# Mutating a minibinder against a GIY-YIG nuclease family protein

The target is a GIY-YIG nuclease family protein from Pseudomonadota, possibly one domain of it, and the binder is a 64-residue miniprotein. All structures and changes in binding described here are computed, not measured.

Target sequence: MYIGQTGALKDRLYTHEGTRDSWNRAVAVLSLTNAFTSTHVGYLEWHSIQEARKAARFRLENVNGGSRPHTPPPLEADCQEIHETASVLLATLGYTPFKPLADRSQATELLCRGPDTDAKGLYGSEGMVVLKGSVGRREVVASFGAASKAVREQLLAEKVIIEEGRYIRFTQDYQFRSPSAASGCLLGRPSNGWDDWKSADGRSLDELERRASLQLAKDN

Starting binder: MKILILPLTYDKEKDKISLPKNITVEDLKKMGFDIPFIGDGDFEFSPEILELIKKNKNILYAII

Computed backbone of the complex, before any changes:
Amino acid sequence: MYIGQTGALKDRLYTHEGTRDSWNRAVAVLSLTNAFTSTHVGYLEWHSIQEARKAARFRLENVNGGSRPHTPPPLEADCQEIHETASVLLATLGYTPFKPLADRSQATELLCRGPDTDAKGLYGSEGMVVLKGSVGRREVVASFGAASKAVREQLLAEKVIIEEGRYIRFTQDYQFRSPSAASGCLLGRPSNGWDDWKSADGRSLDELERRASLQLAKDN
Amino acid sequence: MKILILPLTYDKEKDKISLPKNITVEDLKKMGFDIPFIGDGDFEFSPEILELIKKNKNILYAII
Repeated sequence: MYIGQTGALKDRLYTHEGTRDSWNRAVAVLSLTNAFTSTHVGYLEWHSIQEARKAARFRLENVNGGSRPHTPPPLEADCQEIHETASVLLATLGYTPFKPLADRSQATELLCRGPDTDAKGLYGSEGMVVLKGSVGRREVVASFGAASKAVREQLLAEKVIIEEGRYIRFTQDYQFRSPSAASGCLLGRPSNGWDDWKSADGRSLDELERRASLQLAKDN
Repeated sequence: MKILILPLTYDKEKDKISLPKNITVEDLKKMGFDIPFIGDGDFEFSPEILELIKKNKNILYAII
């Protein structure tokens, strides 16, 4: 995750694509009344970096957090309120960069089941977190693509997964970039993670995300 | 102070920035965002969003 400020949002985001290998999602926060000053976004940038580091949910790509900007106490209080409001709205959209990864009570646990596969995951805006202790199939099918093989080899080398008889086991929580990357790794075959990740009552991730979009629209 | 949260997705195949596939313009309007028009499946934002972005010289953003 990278946090920044800009006066030219479209151009800045295309510049990031040229320097980042895989950004798929971004969010922008702006004033409906054009009331943000450089002081507002300077404090908000610094404060958001600090809060994201405390949460430790995502790896920050910011080289450093910078120094705390000098901000008058009334303006500081306004910026803190803006940050809290933005954090709540981002969470309703499925973005939780300021919530600790250990706060699993806030996320719906999903299941991926199949031959030699019994796994648990948490879906978020950054993809799928496969939980420690999840089990997948050791043997892969012939159609298991080169990219998926490379991910498994990396995870084995880093000991994120270990081989146990006919199974692989996750030794720690691990974040995949997508639901399909996670379920493909677990099942050892090409997988549509939107169908293969399910709630305990059997609803697919696709159904859950469609329902969440409708609820977001109704509740606001 | 009223803020706008603008969620964005990058499509590598089309080289386009757009709204997330699971959130529509209508969903944003129902949440009280004033986004009456977005370009039809292309890389463009609606004229209203583009004008709002242009007016805002101080925008906070995150790449996730």

The site centres on the target's strands M1–T6 and N24–S31. The binder's first strand pairs with the latter, and its last strand hydrogen-bonds to both. On one side lies the target helix bearing L9, L13 and Y14; on the other is a largely nonpolar surface including A86, L89, L90 and L93. Each step mutates the working design, the best so far, and is judged against it.

1. I3R/Y10W/K55F is worth a look, because it is predicted to impair binding severely. The variant cannot be placed reliably on the target. Binder I3 normally sits among target V29, F36, T85, A86 and L89, where an arginine would probably bury its charge. The larger ring at position 10, beside target Y14, E17 and W23, or the change at 55 could also contribute.

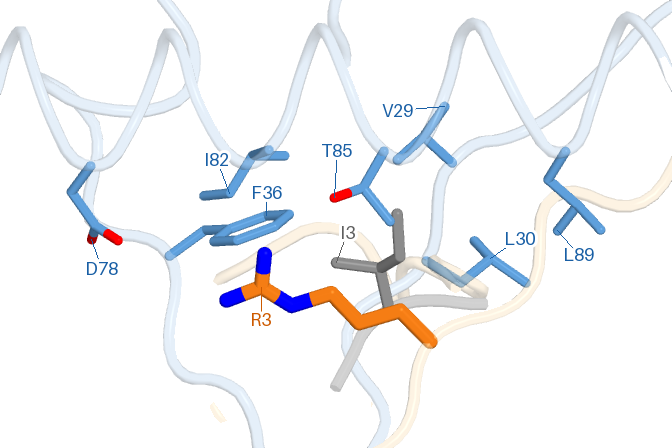
I3R near target V29, F36, I82 and L89, with the old side chain gray, the new one orange and the target's residues blue. Dashes in these pictures mark polar contacts in a single prediction; the discussion ignores those that don't recur across predictions.

2. With L4M/I17K, the binder's predicted affinity falls. Methionine preserves the leucine's contacts with target L30 and L32. Lysine, however, only grazes target Y14, whereas isoleucine lay against L13, Y14 and W23. Putting a charge beside that hydrophobic patch is the likelier cost, though the mutations are not separated.

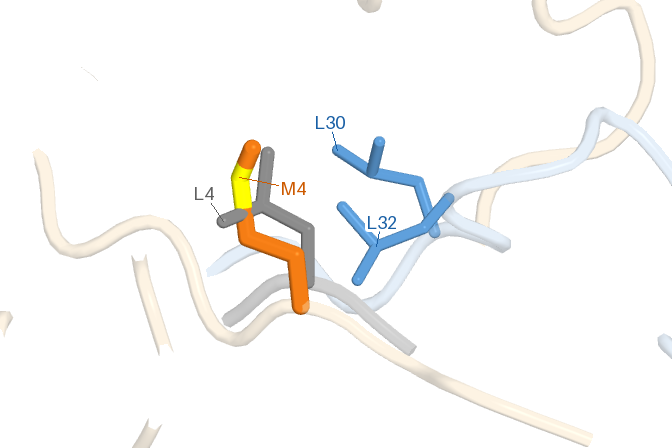
L4M beside target L30 and L32.

3. What K12Y/L60S/I64K does to modelled binding is reduce it sharply, leaving no dependable complex. Binder L60 had rested against target L44 and E45, and I64 against target M1 and Y95. Serine is small and polar and lysine is charged, so both are plausibly poor replacements. K12Y also changes a residue that hydrogen-bonded to the backbone of target D21.

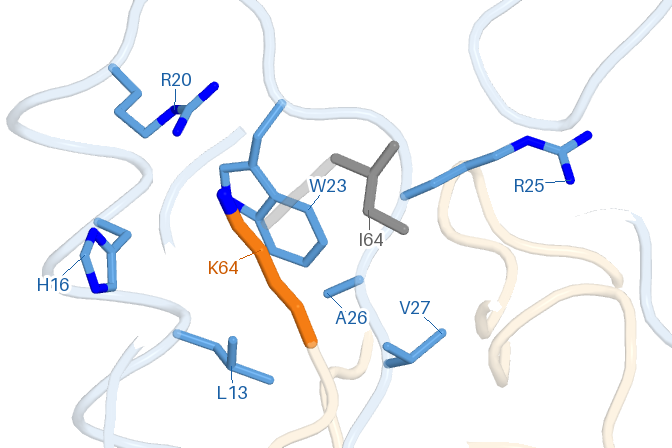
I64K, with the variant laid onto the earlier design's pose, near target W23, R25, A26 and V27.

4. For variant T9I/K12P/I64F, predicted affinity roughly matches the working design, which stays. Phenylalanine retains target M1 and Y95, reaches R25, V27 and F58, and adds a backbone hydrogen bond to N24. Proline loses the bond to target D21, and position 9 still only brushes target N24. Gains and losses may cancel, or each may be small.

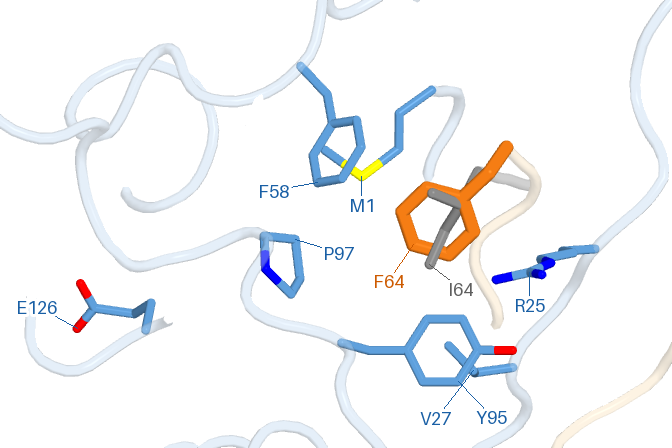
I64F among target M1, R25, V27, F58 and Y95.

5. Computed for F43W/N58Y/I64N: much weaker binding. The binder settles in a different position. Its N58 had hydrogen-bonded to the backbone of target F36 and S38, but the tyrosine lies over at T6–L9 and L30. Asparagine at 64 loses target Y95 and the backbone pairing with R25, while W43 finds no lasting partner. The last strand appears to have slipped out of register, perhaps because both its ends have changed.

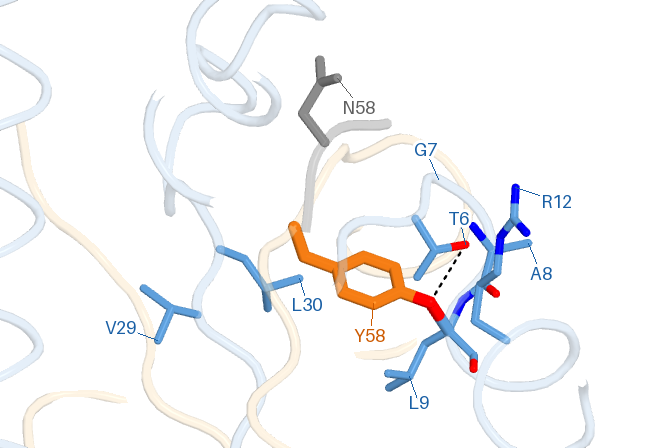
N58Y near target T6, G7, A8, L9 and L30, with the old binder laid onto the new pose.

6. T9I/I17L/V25I leaves predicted binding about where it was, and is not kept. Leucine at 17 trades target L13, Y14 and W23 for K10, while binder Y10 picks up target K10 and L13. Positions 9 and 25 make little or no contact. Compared with step 2, this suggests that position 17 can give up its original contacts if it stays nonpolar or a neighbour compensates.

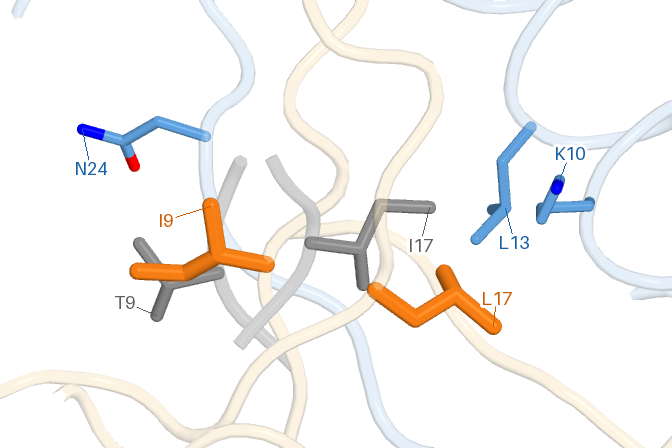
I17L and T9I with target K10, L13 and N24, the old binder laid onto the new pose.

7. When the binder carries L4I/K21Q/A62Y, its predicted affinity holds steady. Binder A62 offered only backbone pairing with target V27; tyrosine keeps this and extends among target M1, I3, V27, V29, L90 and F98. Isoleucine at 4 makes the same contacts as leucine, and position 21 stays clear of the target. There seems to be room for a ring at 62, but contacts slip elsewhere, including binder Y61 with target A28. The working design is unchanged.

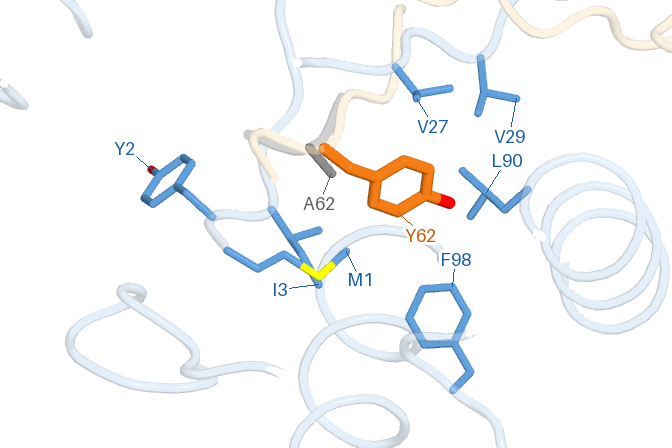
A62Y among target M1, I3, V27, V29, L90 and F98.

8. The I3V/L8P variant greatly reduces modelled binding. Proline has no amide hydrogen to donate, and position 8 loses its backbone pairing with target A26. The binder is displaced, and its Y10 lets go of target E17, W23 and N24. Valine at 3 makes only glancing contact where isoleucine was well seated. Disrupted strand pairing is a likely cause, possibly compounded by the shorter side chain.

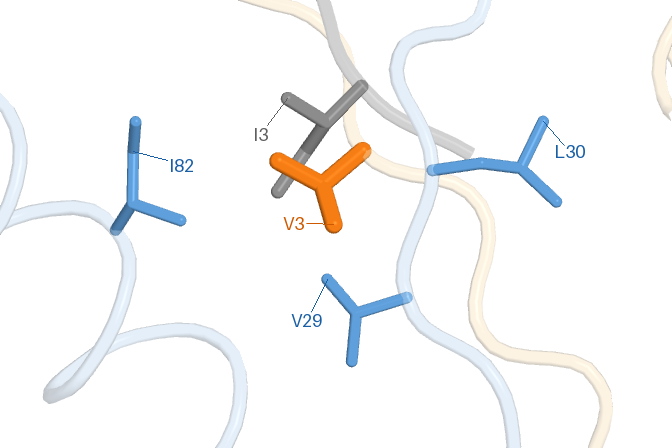
I3V near target V29, L30 and I82, with the old binder laid onto the new pose.

9. For variant P7R/K57E/A62I, predicted affinity is below that of the working design. Proline lay against target L93 and Y95; arginine keeps only Y95, and binder M31 loses target L93 too. Isoleucine at 62 reaches target M1, I3 and F98, and the backbone of E57 bonds to target N34. Uncovering L93 may outweigh these gains, although the branched side chain at 62 could also fit poorly.

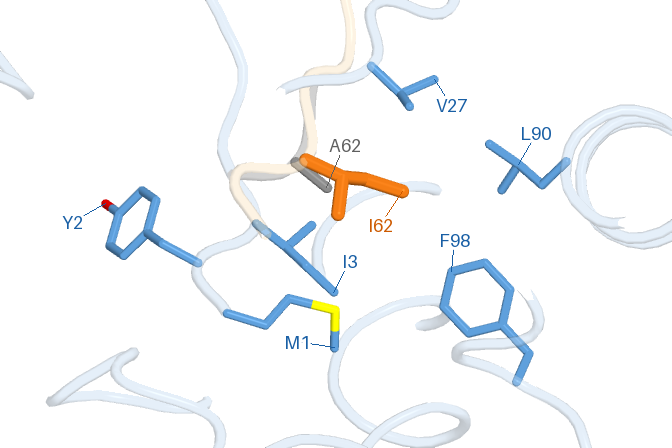
A62I near target M1, I3, V27 and F98.

10. Computed for N56D/A62R: far weaker binding, with no trustworthy placement of the binder. Tyrosine and isoleucine at 62 both met hydrophobic target side chains, so arginine would probably be buried without a countercharge. Binder N56 hydrogen-bonded to the backbone of target S31 and touched L30; aspartate lacks its side-chain donor and brings a charge beside that leucine. Either could be responsible.

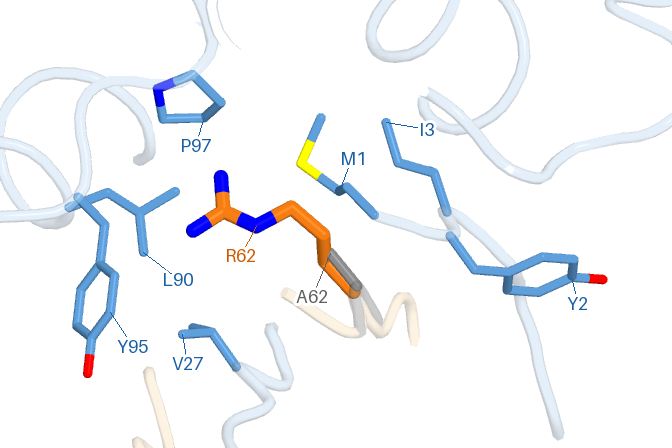
A62R near target M1, I3, V27, L90 and Y95.

11. L8K/K30N/F43E is predicted to impair binding heavily. Lysine at 8 pairs with target N24 instead of A26 and lies against W23, while binder M1 moves from target A35, F36 and I82 to V29, T85 and A86. The first strand has apparently slid along the target. Since N30 and E43 make no persistent contact, the lysine is the main suspect, though effects on the binder's own fold remain possible.

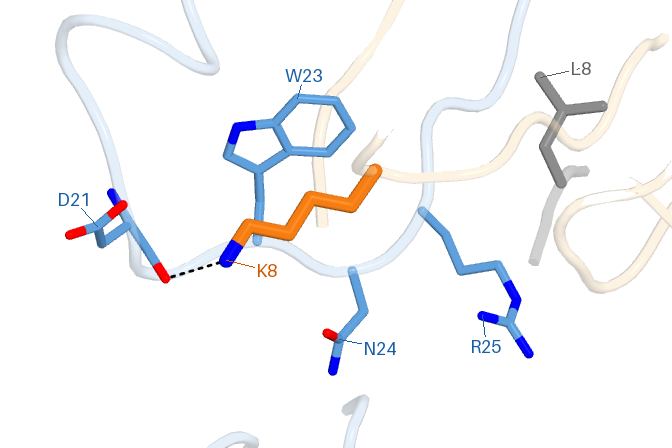
L8K near target D21, W23, N24 and R25, with the old binder laid onto the new pose.

12. With K21R/L60K, predicted affinity falls steeply, and no convincing complex forms. Position 21 had no regular partner on the target, and its mutation is conservative. Binder L60, by contrast, pairs with target V29 and lies against L44 and E45. Lysine might seem to suit that glutamate, but this step and step 3 together suggest that the position needs a nonpolar side chain.

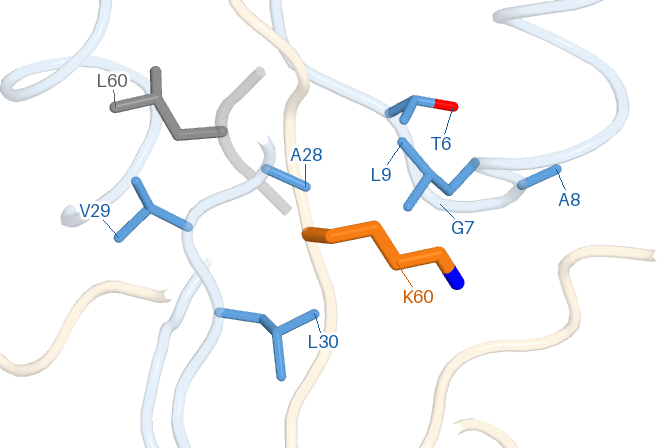
L60K, with the variant laid onto the earlier design's pose, near target T6, L9, A28, V29 and L30.

13. What L8I/I59V does to modelled binding is reduce it. Both residues keep their backbone pairing, and isoleucine at 8 even adds target L13. Valine at 59 retains target L9 and L30 but no longer nestles against T6. Elsewhere, binder I23 loses target L93 and binder L52 loses target L30. Packing may be looser overall, but the contacts do not single out a cause.

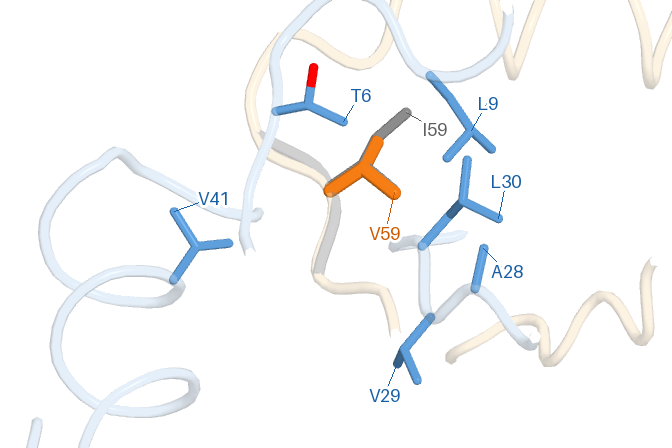
I59V near target T6, L9 and L30.

14. For variant I3L/L52I/I64F, predicted affinity is higher, and it becomes the working design. Leucine at 3 keeps the isoleucine's contacts and adds target I82. Phenylalanine at 64 again spreads across target M1, R25, V27, F58 and Y95, now touching W194 as well, and pairs with N24 and R25. Isoleucine at 52 holds target L32 but loses L30. Fuller hydrophobic packing is a reasonable explanation, but I64F was also in the neutral step 4, so the gain belongs to the combination.

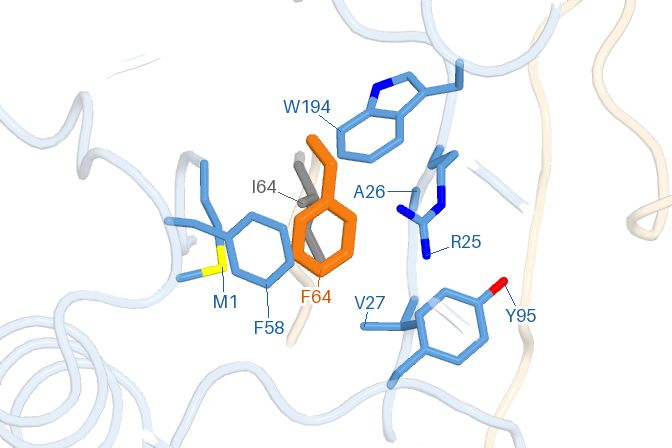
I64F among target M1, R25, V27, F58, Y95 and W194, with the old binder laid onto the new pose.

15. Computed for D15F/D34E: essentially unaltered binding, so neither mutation is kept. Binder D15 made a backbone hydrogen bond to target Y14. Phenylalanine instead covers target L13, Y14 and W23, but binder I17 loses L13 and Y14, so one hydrophobic residue seems merely to replace another. Position 34 goes from skimming target L32 to making no consistent contact.

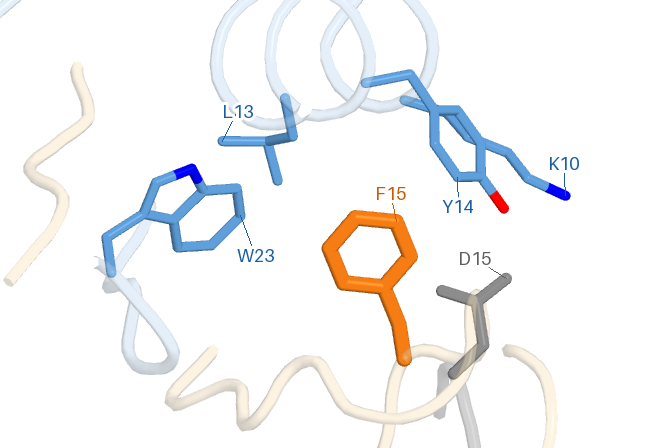
D15F beside target L13, Y14 and W23, with the old binder laid onto the new pose.

16. N22D/M31I is predicted to improve binding greatly, and both mutations are kept. Asparagine at 22 hydrogen-bonded to target R210; aspartate bonds to R210 through its backbone and forms a salt bridge with target R25, despite the like charge of nearby target D206. Isoleucine at 31 keeps target T92 and L93 and adds L89, which binder L3 gives up. Binder D42 also gains a salt bridge with target K10. Better charge matching and closer helix packing may both contribute.

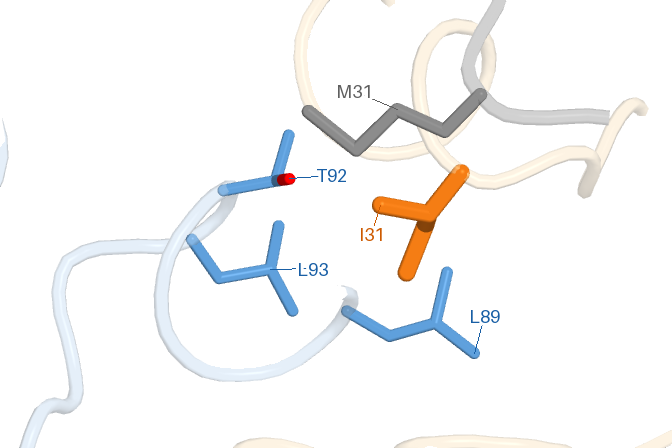
M31I against target L89, T92 and L93.

The best design overall carries I3L/N22D/M31I/L52I/I64F. It is predicted to bind far better than the starting binder, and its interface is modelled with confidence.

Final binder: MKLLILPLTYDKEKDKISLPKDITVEDLKKIGFDIPFIGDGDFEFSPEILEIIKKNKNILYAIF

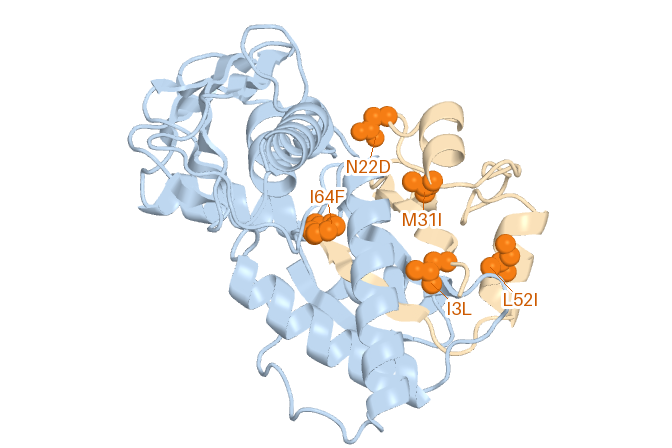
The whole final complex, with the target pale blue, the binder pale orange and the side chains that differ from the start as orange spheres.

Because mutations came in groups, the preferences of single positions are inferences. Above all, the predictions favor keeping the strands in register: binder positions 2, 4, 6, 8 and 10 pair along target L32 to N24, and 59–64 pair with both target strands. They favor nonpolar side chains along these strands, with leucine or isoleucine at 3 against target V29, F36 and A86, leucine at 8 and 60, isoleucine at 59, and phenylalanine at 64 beside target M1, F58 and Y95. Alanine suffices at 62, and tyrosine appears tolerated. Binder I5 and Y61 make extensive contacts but were never varied.

Around this core, the predictions favor hydrophobic cover for target L89 and L93 from binder I5, P7 and I31, and for the target's L13/Y14/W23 patch from binder Y10 and I17. Asparagines at 56 and 58 supply bonds to the target backbone. Acidic side chains suit the rim, where binder D22, D27 and D42 meet target R25, R210 and K10. The predictions argue against charges at binder positions 3, 7, 8, 17, 60, 62 and 64, proline at 8, shorter side chains at 3 and 59, and small polar ones at 60 and 64.